Biochemist: The target is 2-iminobutanoate/2-iminopropanoate deaminase from Aeromonas schubertii: MVAGGVKEQAEQCLKNIKAIIESVDHVIDDVVKVNVFLKNIEDIDAVNEVYATFFPGGVPARRIVGVSALPKDALVQIDVVVSNAEGTPPQA

The starting nanobody, numbered sequentially along its chain, is: QVQLVESGGGLVQPGGSLRLSCAASGSLSSMDIVGWYRQAPGEQRESVASMQDDGTTNYADSVKGRFTISRDNAKNTVALQMNSLKPEDTAVYYCHAFRDIGGRTSLYWGQGTQVTVSS

Structure prediction before any mutation:
């Protein structure tokens, strides 16, 4: 069982993701898609409060997935897709 | 604003079947998730079945193989076929719909329909 309510769990998820992204020389702004797995859909407002501190303005594409259960009785799980493409191709 | 109205609940004996239907006043085709939650007295509301806009479904383990969610966009309805019903399926069943546009979320619930499985 993970500690804390859904806001605490969402914050820990996003902090962990940010740390992982930075360990491979990316930044949070390189995230292009976010999947949010949510056990109780009514928790979305609480998740959104935390989410907005990491992704203001809804920049990455987001998908909310309703689930009946998560590992270790978690209330929320988050994963991301990070862009590998950074630059504009050179012109001759 | 979307209104959701459930129907099809009732009293059924164990092993029986019911089909719940949810009619929407607004377009269900614009929703990211449609589905069903249930709540027994004194229990937390739990997800039973959901369908994403791409048709991907998710079911609670306790209902897999017995319940089937379906959606009819032309009739603007979502349904839950419940087979092999058990006393533990007794609950109020709520239709829900959810939309997320760029982080702005809208969540809609029906008023609920009672399902009672008892001999």
């Amino acid at each position: 069982m993970v500690a804390g309510g859904v806001k605490e769990q969402a914050e820990q998820c996003l902090k962990n993701i940010k740390a992982i992204i930075e360990s491979v020389d990316h930044v949070i702004d390189d995230v292009v898609k976010v999947n949010v797995f949510l056990k109780n859909i009514e928790d979305i407002d609480a998740v959104n409060e935390v989410y907005a501190t990491f992704f203001p303005g809804g920049v990455p594409a987001r998908r909310i997935v309703g689930v009946s259960a998560l590992p270790k009785d978690a209330l929320v799980q988050i994963d991301v897709v990070v862009s590998n493409a950074e630059g504009t191709p050179p012109q001759a | 604003q979307v209104q959701l109205v459930e129907s099809g609940g009732g009293l059924v004996q164990p092993g029986g079947s019911l089909r719940l239907s949810c009619a929407a006043s607004g377009s269900l085709s614009s929703m990211d998730i449609v589905g069903w939650y249930r709540q027994a007295p004194g229990e937390q509301r739990e997800s039973v079945a959901s369908m994403q806009d791409d048709g991907t479904t998710n079911y609670a383990d306790s209902v897999k193989g017995r319940f089937t969610i379906s959606r009819d966009n032309a009739k603007n309805t979502v349904a839950l076929q419940m087979n092999s019903l058990k006393p533990e399926d007794t609950a109020v069943y709520y239709c829900h719909a959810f939309r997320d546009i760029g982080g702005r979320t809208s969540l809609y619930w029906g008023q609920g329909t009672q399902v009672t499985v008892s001999s």

Structural biologist: All the structures and binding effects here come from computation, not measurement.

Biochemist: Would the swaps Q52E+T105S likely compromise the binder's hold on the target?

Structural biologist: Yes, the predicted hold loosens. The binder gains a negative charge in CDR2 and loses a methyl group in CDR3. Neither version docks convincingly, so contacts cannot explain the drop, and neither swap can be blamed alone. The starting design remains the parent sequence, on which new swaps are made.

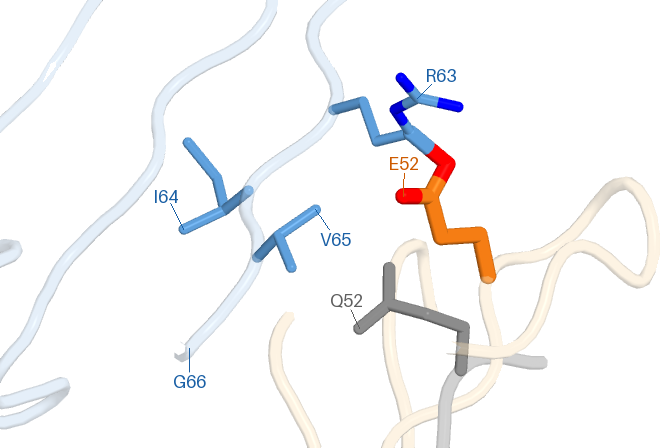
Q52E is shown with the old side chain in gray, the new one in orange, and target R63, I64, V65 and G66 in blue. Only one of the repeated predictions is pictured each time, with dashes for its possible hydrogen bonds; the text counts only contacts that most of the models share.

Biochemist: Does I33L weaken or strengthen the modelled grip?

Structural biologist: It is predicted to weaken it. This CDR1 side chain stays hydrophobic while its branch point moves outward. With no reliable placement for either version, the cause is unclear.

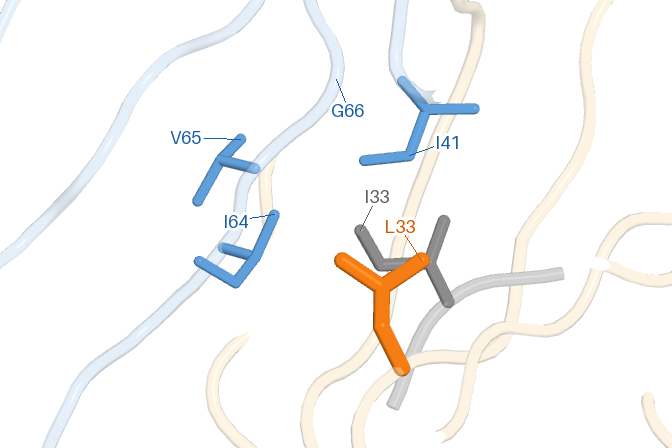
I33L is shown with target I41, I64, V65 and G66.

Biochemist: Imagine a binder differing from the parent sequence only by D54Y+Y59F. How would its predicted affinity compare?

Structural biologist: Expected affinity is comparable. CDR2 trades an acid for an aromatic ring at 54 and loses a hydroxyl at 59, but the binder still finds no well-defined position. Neither swap is kept.

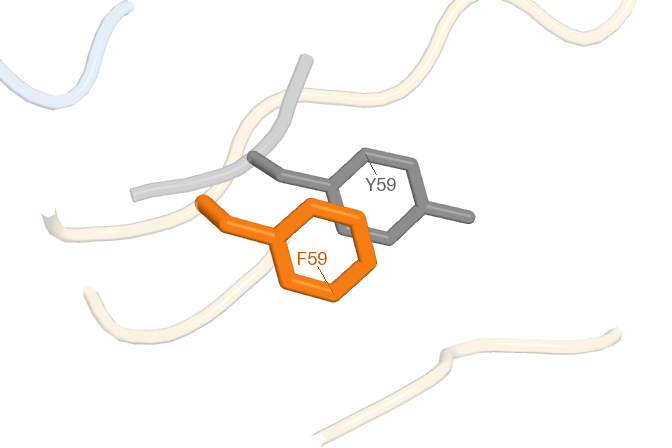
Y59F is shown, with no target residue near enough to draw.

Biochemist: In which direction does Q52N+Y59N push computed binding?

Structural biologist: Sharply upward, in the prediction. The binder now has a credible position on the target. In CDR2, N52 hydrogen-bonds to the backbone of target G66, while N59 only grazes target S68. The shorter amide at 52 may suit the distance to that strand, though this trial cannot separate its effect from replacing the bulky tyrosine. Both swaps enter the parent sequence.

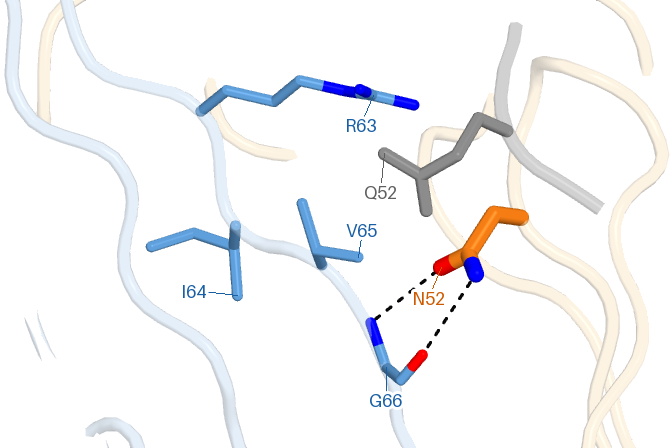
Q52N is shown with target R63, I64, V65 and G66.

Biochemist: What verdict would you give D54P?

Structural biologist: Very unfavourable; predicted binding falls steeply. Binder D54 in CDR2 forms a salt bridge with target R63. Proline removes the charge and restricts the backbone, and either could explain why the variant no longer docks reliably.

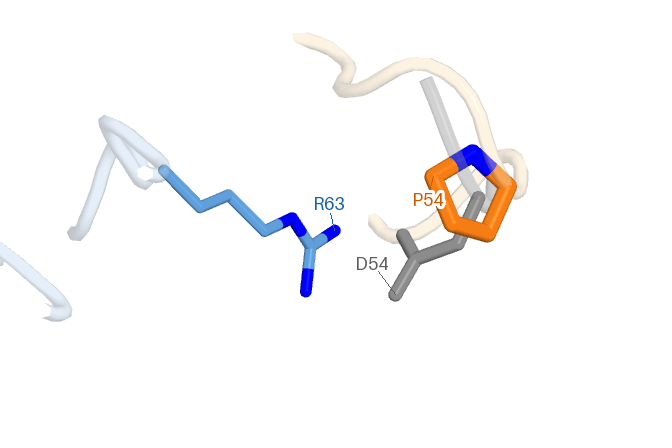
The D54P variant is laid onto the earlier design's pose, with target R63.

Biochemist: How does the F98Q variant compare with the parent sequence?

Structural biologist: It falls far short in predicted affinity. Binder F98 in CDR3 rests against target I41, I44 and I64, a hydrophobic patch spanning a helix and a strand. Polar glutamine presumably covers that patch poorly, and the binder's placement becomes uncertain.

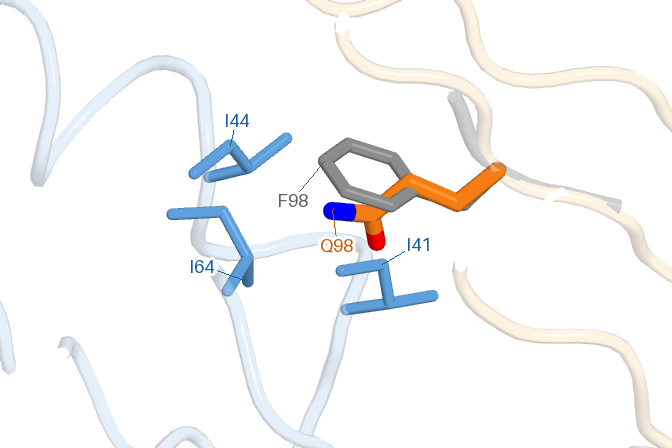
The F98Q variant is laid onto the earlier design's pose, with target I41, I44 and I64.

Biochemist: Would T105S alone likely compromise the hold?

Structural biologist: Unlikely; the hold is predicted to tighten. In CDR3, threonine leans on target I44 and hydrogen-bonds to target N48. Serine gives up that packing but bonds to target R62 as well as N48, perhaps because its hydroxyl can orient more freely. Elsewhere, binder N52 settles against target G66, and binder N58 gains a hydrogen bond to the backbone of target S68. T105S joins the parent sequence. It was part of a losing pair earlier, so a swap's partner and background deserve attention before it is dismissed.

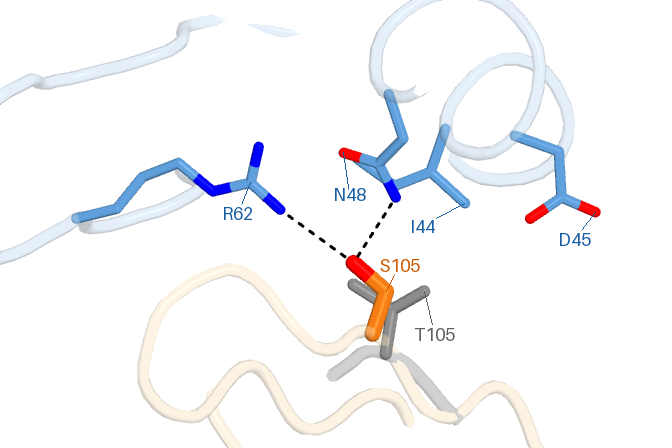
T105S is shown with target I44, D45, N48 and R62.

Biochemist: Does S30G weaken or strengthen the grip?

Structural biologist: Neither; the computed grip is essentially unchanged. This CDR1 position makes no lasting contact with the target as serine or glycine, and serine stays.

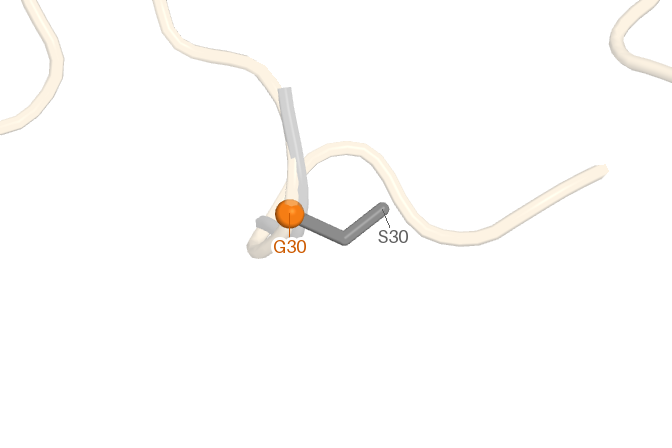
S30G is shown, with no target residue within drawing range.

Biochemist: Imagine the parent sequence with only N58L+G103S added. How would it compare?

Structural biologist: Its predicted affinity is much lower. Binder N58 in CDR2 hydrogen-bonds to the backbone of target G66 and S68. Leucine lies against target G66, V67 and S68, but its side chain cannot make those bonds. In CDR3, G103 bonds through its backbone to target R62, whereas serine sits against target Y51. Binder G102 takes over the bond to R62, and binder I33 gains contact with target I41. The missing amide at 58 is a plausible cause, but the swaps are not tested apart.

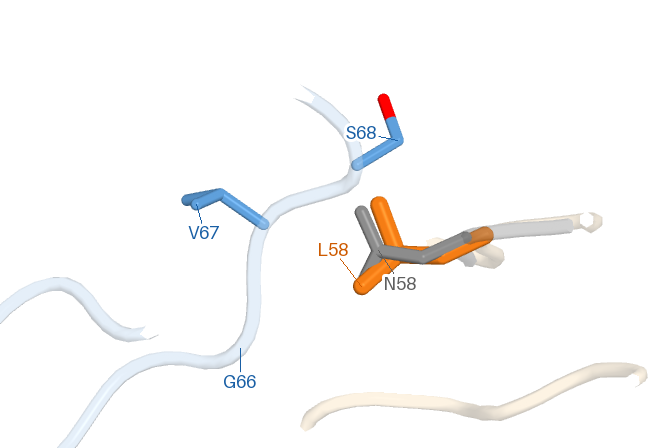
N58L is shown with target G66, V67 and S68.

Biochemist: Which way does G102R push binding?

Structural biologist: Nowhere much; modelled binding stays put. The CDR3 glycine brushes target G58, while arginine hydrogen-bonds to the backbone of target V59. The cost of ordering a long, flexible side chain may cancel that gain. The swap is not kept.

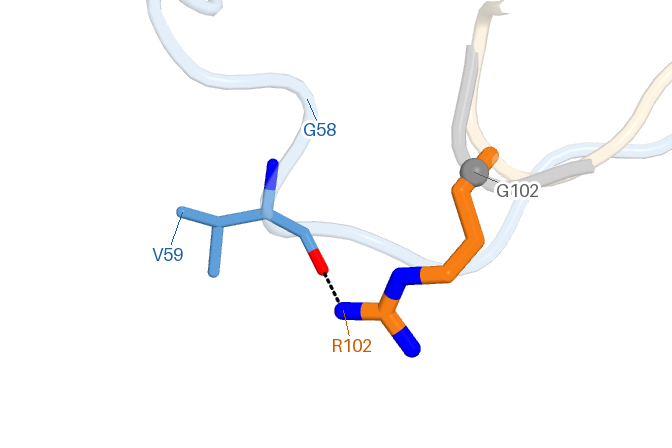
G102R is shown with target G58 and V59.

Biochemist: What is your verdict on H96F?

Structural biologist: Favourable; predicted binding goes up. At the base of CDR3, histidine hardly reaches target I41, whereas phenylalanine presses against it. A larger, nonpolar ring probably suits this isoleucine, which binder F98 also covers. H96F is carried into the parent sequence.

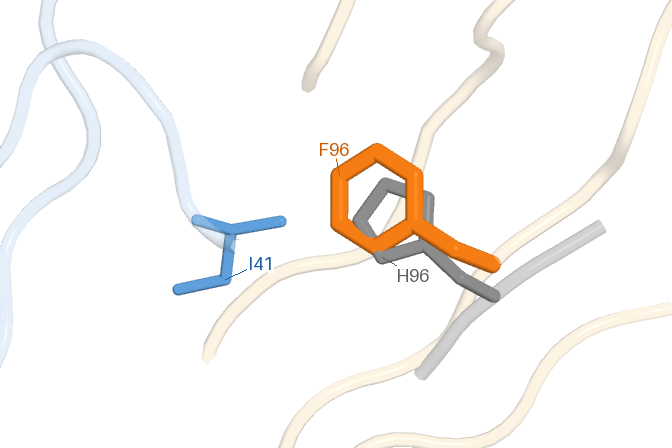
H96F is shown with target I41.

Biochemist: How does an S30G variant compare with this updated parent sequence?

Structural biologist: It matches it closely in expected affinity. Again, neither residue at this CDR1 position engages the target consistently, so serine remains.

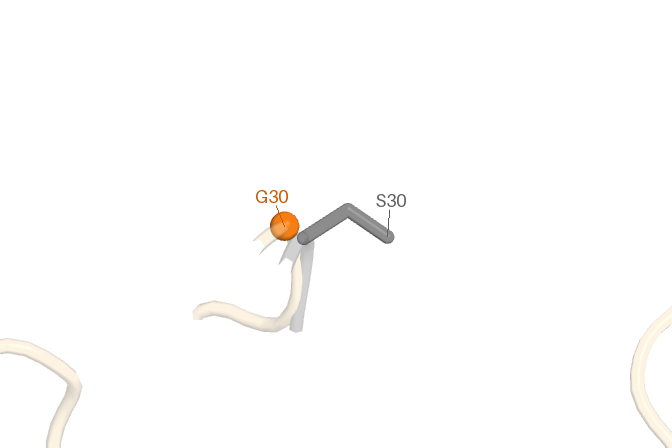
S30G is shown, again with no target residue close enough to include.

Biochemist: Would T57Q likely compromise the hold?

Structural biologist: Unlikely; the predicted hold stays about the same. Although it neighbours binder N58 in CDR2, position 57 has no persistent target contact with either side chain. Threonine stays.

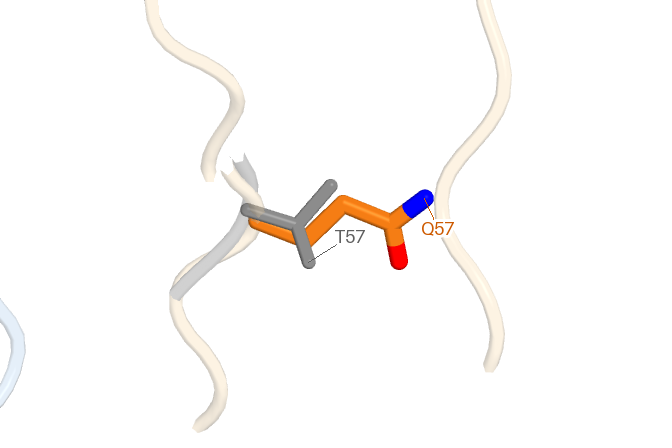
T57Q is shown, with no target residue near enough to appear.

Biochemist: Does D100T weaken or strengthen the grip?

Structural biologist: It greatly weakens the computed grip. Binder D100 in CDR3 forms a salt bridge with target R62 and rests against target I64. Neutral threonine only skims both, which suggests that the charge pairing, perhaps along with the packing, matters here.

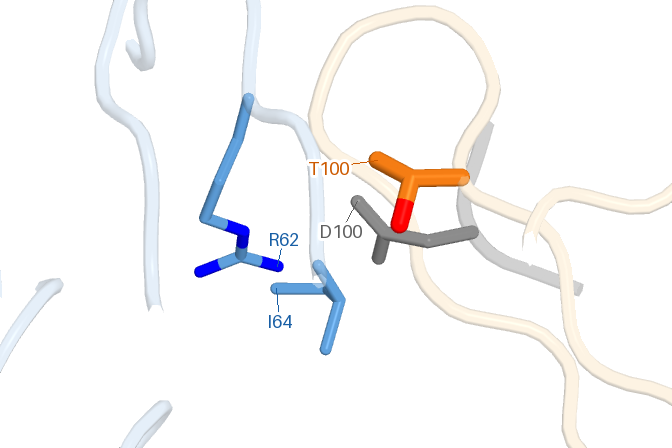
D100T is shown with target R62 and I64.

Biochemist: Imagine F98P as the only change to the parent sequence. How would affinity compare?

Structural biologist: It is predicted to be far lower. Proline loses the ring's contacts with target I41, I44 and I64, and the binder shifts. Binder Y37 loses its hydrogen bond to the backbone of target I41, and the salt bridges from binder R45 to target E42 and binder D54 to target R63 break. Binder D32 picks up contacts with target R63 and I64, evidently without compensating. Since glutamine also fares badly, this CDR3 position seems to need a large hydrophobic side chain.

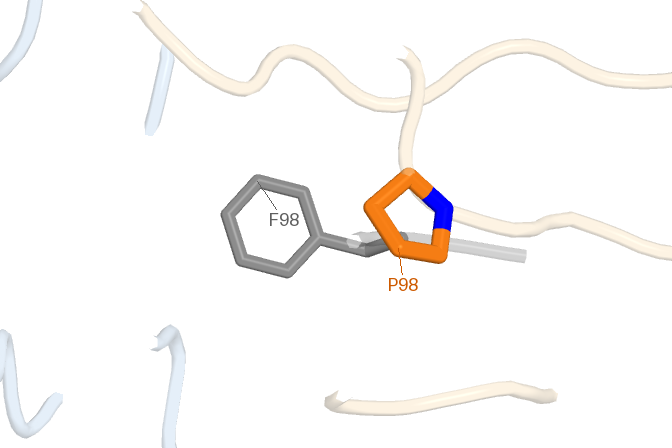
F98P is shown with the old binder laid onto the new pose and no target residue near enough to draw.

Biochemist: In which direction does L107V move binding?

Structural biologist: Neither way; predicted binding is about level. Leucine in CDR3 lies against target I41, while the shorter valine only brushes target I41 and I44. Binder Y37 also loses its packing against target E42. These contacts appear less critical, but the parent sequence keeps leucine.

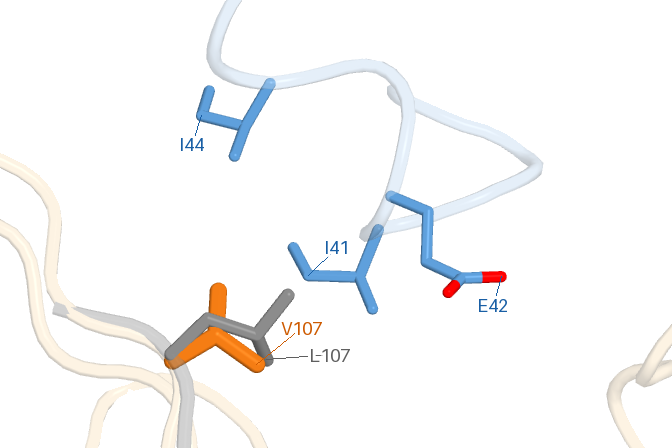
L107V is shown with target I41, E42 and I44.

Biochemist: What verdict would you give S105A?

Structural biologist: Unfavourable; computed binding goes down. Removing this CDR3 hydroxyl ends the hydrogen bonds to target N48 and R62, leaving faint contact with target I44 and N48. Serine's advantage over threonine therefore seems to come from a well-placed hydroxyl rather than smallness alone.

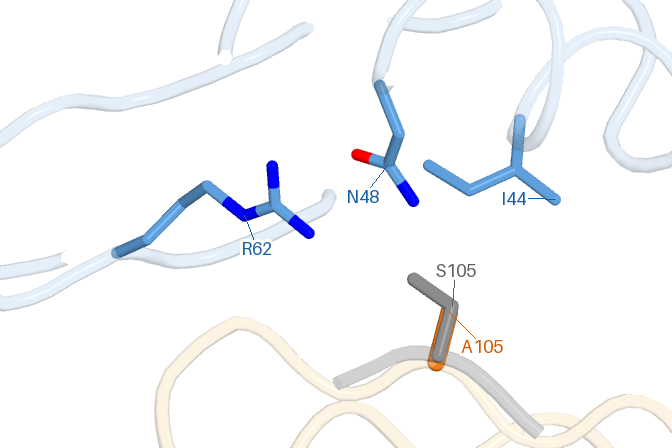
S105A is shown with target I44, N48 and R62.

Biochemist: Which design comes out best overall?

Structural biologist: The one carrying Q52N+Y59N+H96F+T105S. It is predicted to bind far better than the start, with moderate confidence in its interface.

Its sequence is: QVQLVESGGGLVQPGGSLRLSCAASGSLSSMDIVGWYRQAPGEQRESVASMNDDGTTNNADSVKGRFTISRDNAKNTVALQMNSLKPEDTAVYYCFAFRDIGGRSSLYWGQGTQVTVSS

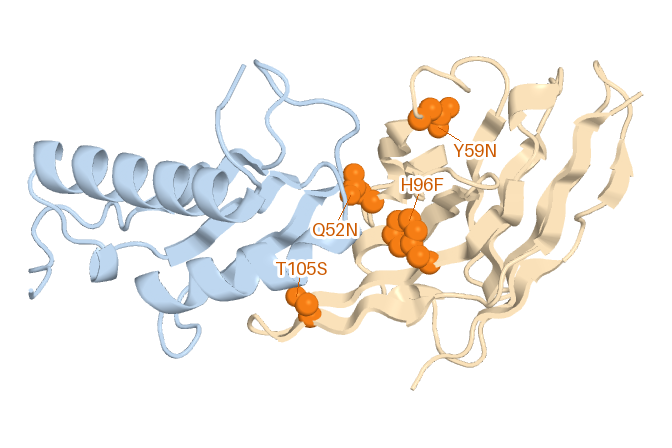
The whole final complex is shown with the target in pale blue, the binder in pale orange, and side chains that differ from the start as orange spheres.

Biochemist: What does this target want from a binder?

Structural biologist: The predictions favour hydrophobic cover for target I41, I44 and I64, chiefly from phenylalanines at binder 96 and 98, supported by binder I33 and L107. They favour acids facing the target's arginines: binder D53 and D54 at R63, and binder D100 at R62. Short polar side chains suit the surrounding sites, with binder N52 and N58 bonding to the target backbone around G66 to S68, and binder S105 to target N48 and R62. The binder's framework Y37, R45 and W109 meet the target around I41 and E42, though no trial swaps them.

Binder positions 30, 57, 102 and 107 tolerate the swaps tried, without gain. The predictions argue against removing the ring at 98, the acids at 54 and 100, or the hydroxyl at 105, and, less certainly, against losing the amide at 58 or the glycine at 103.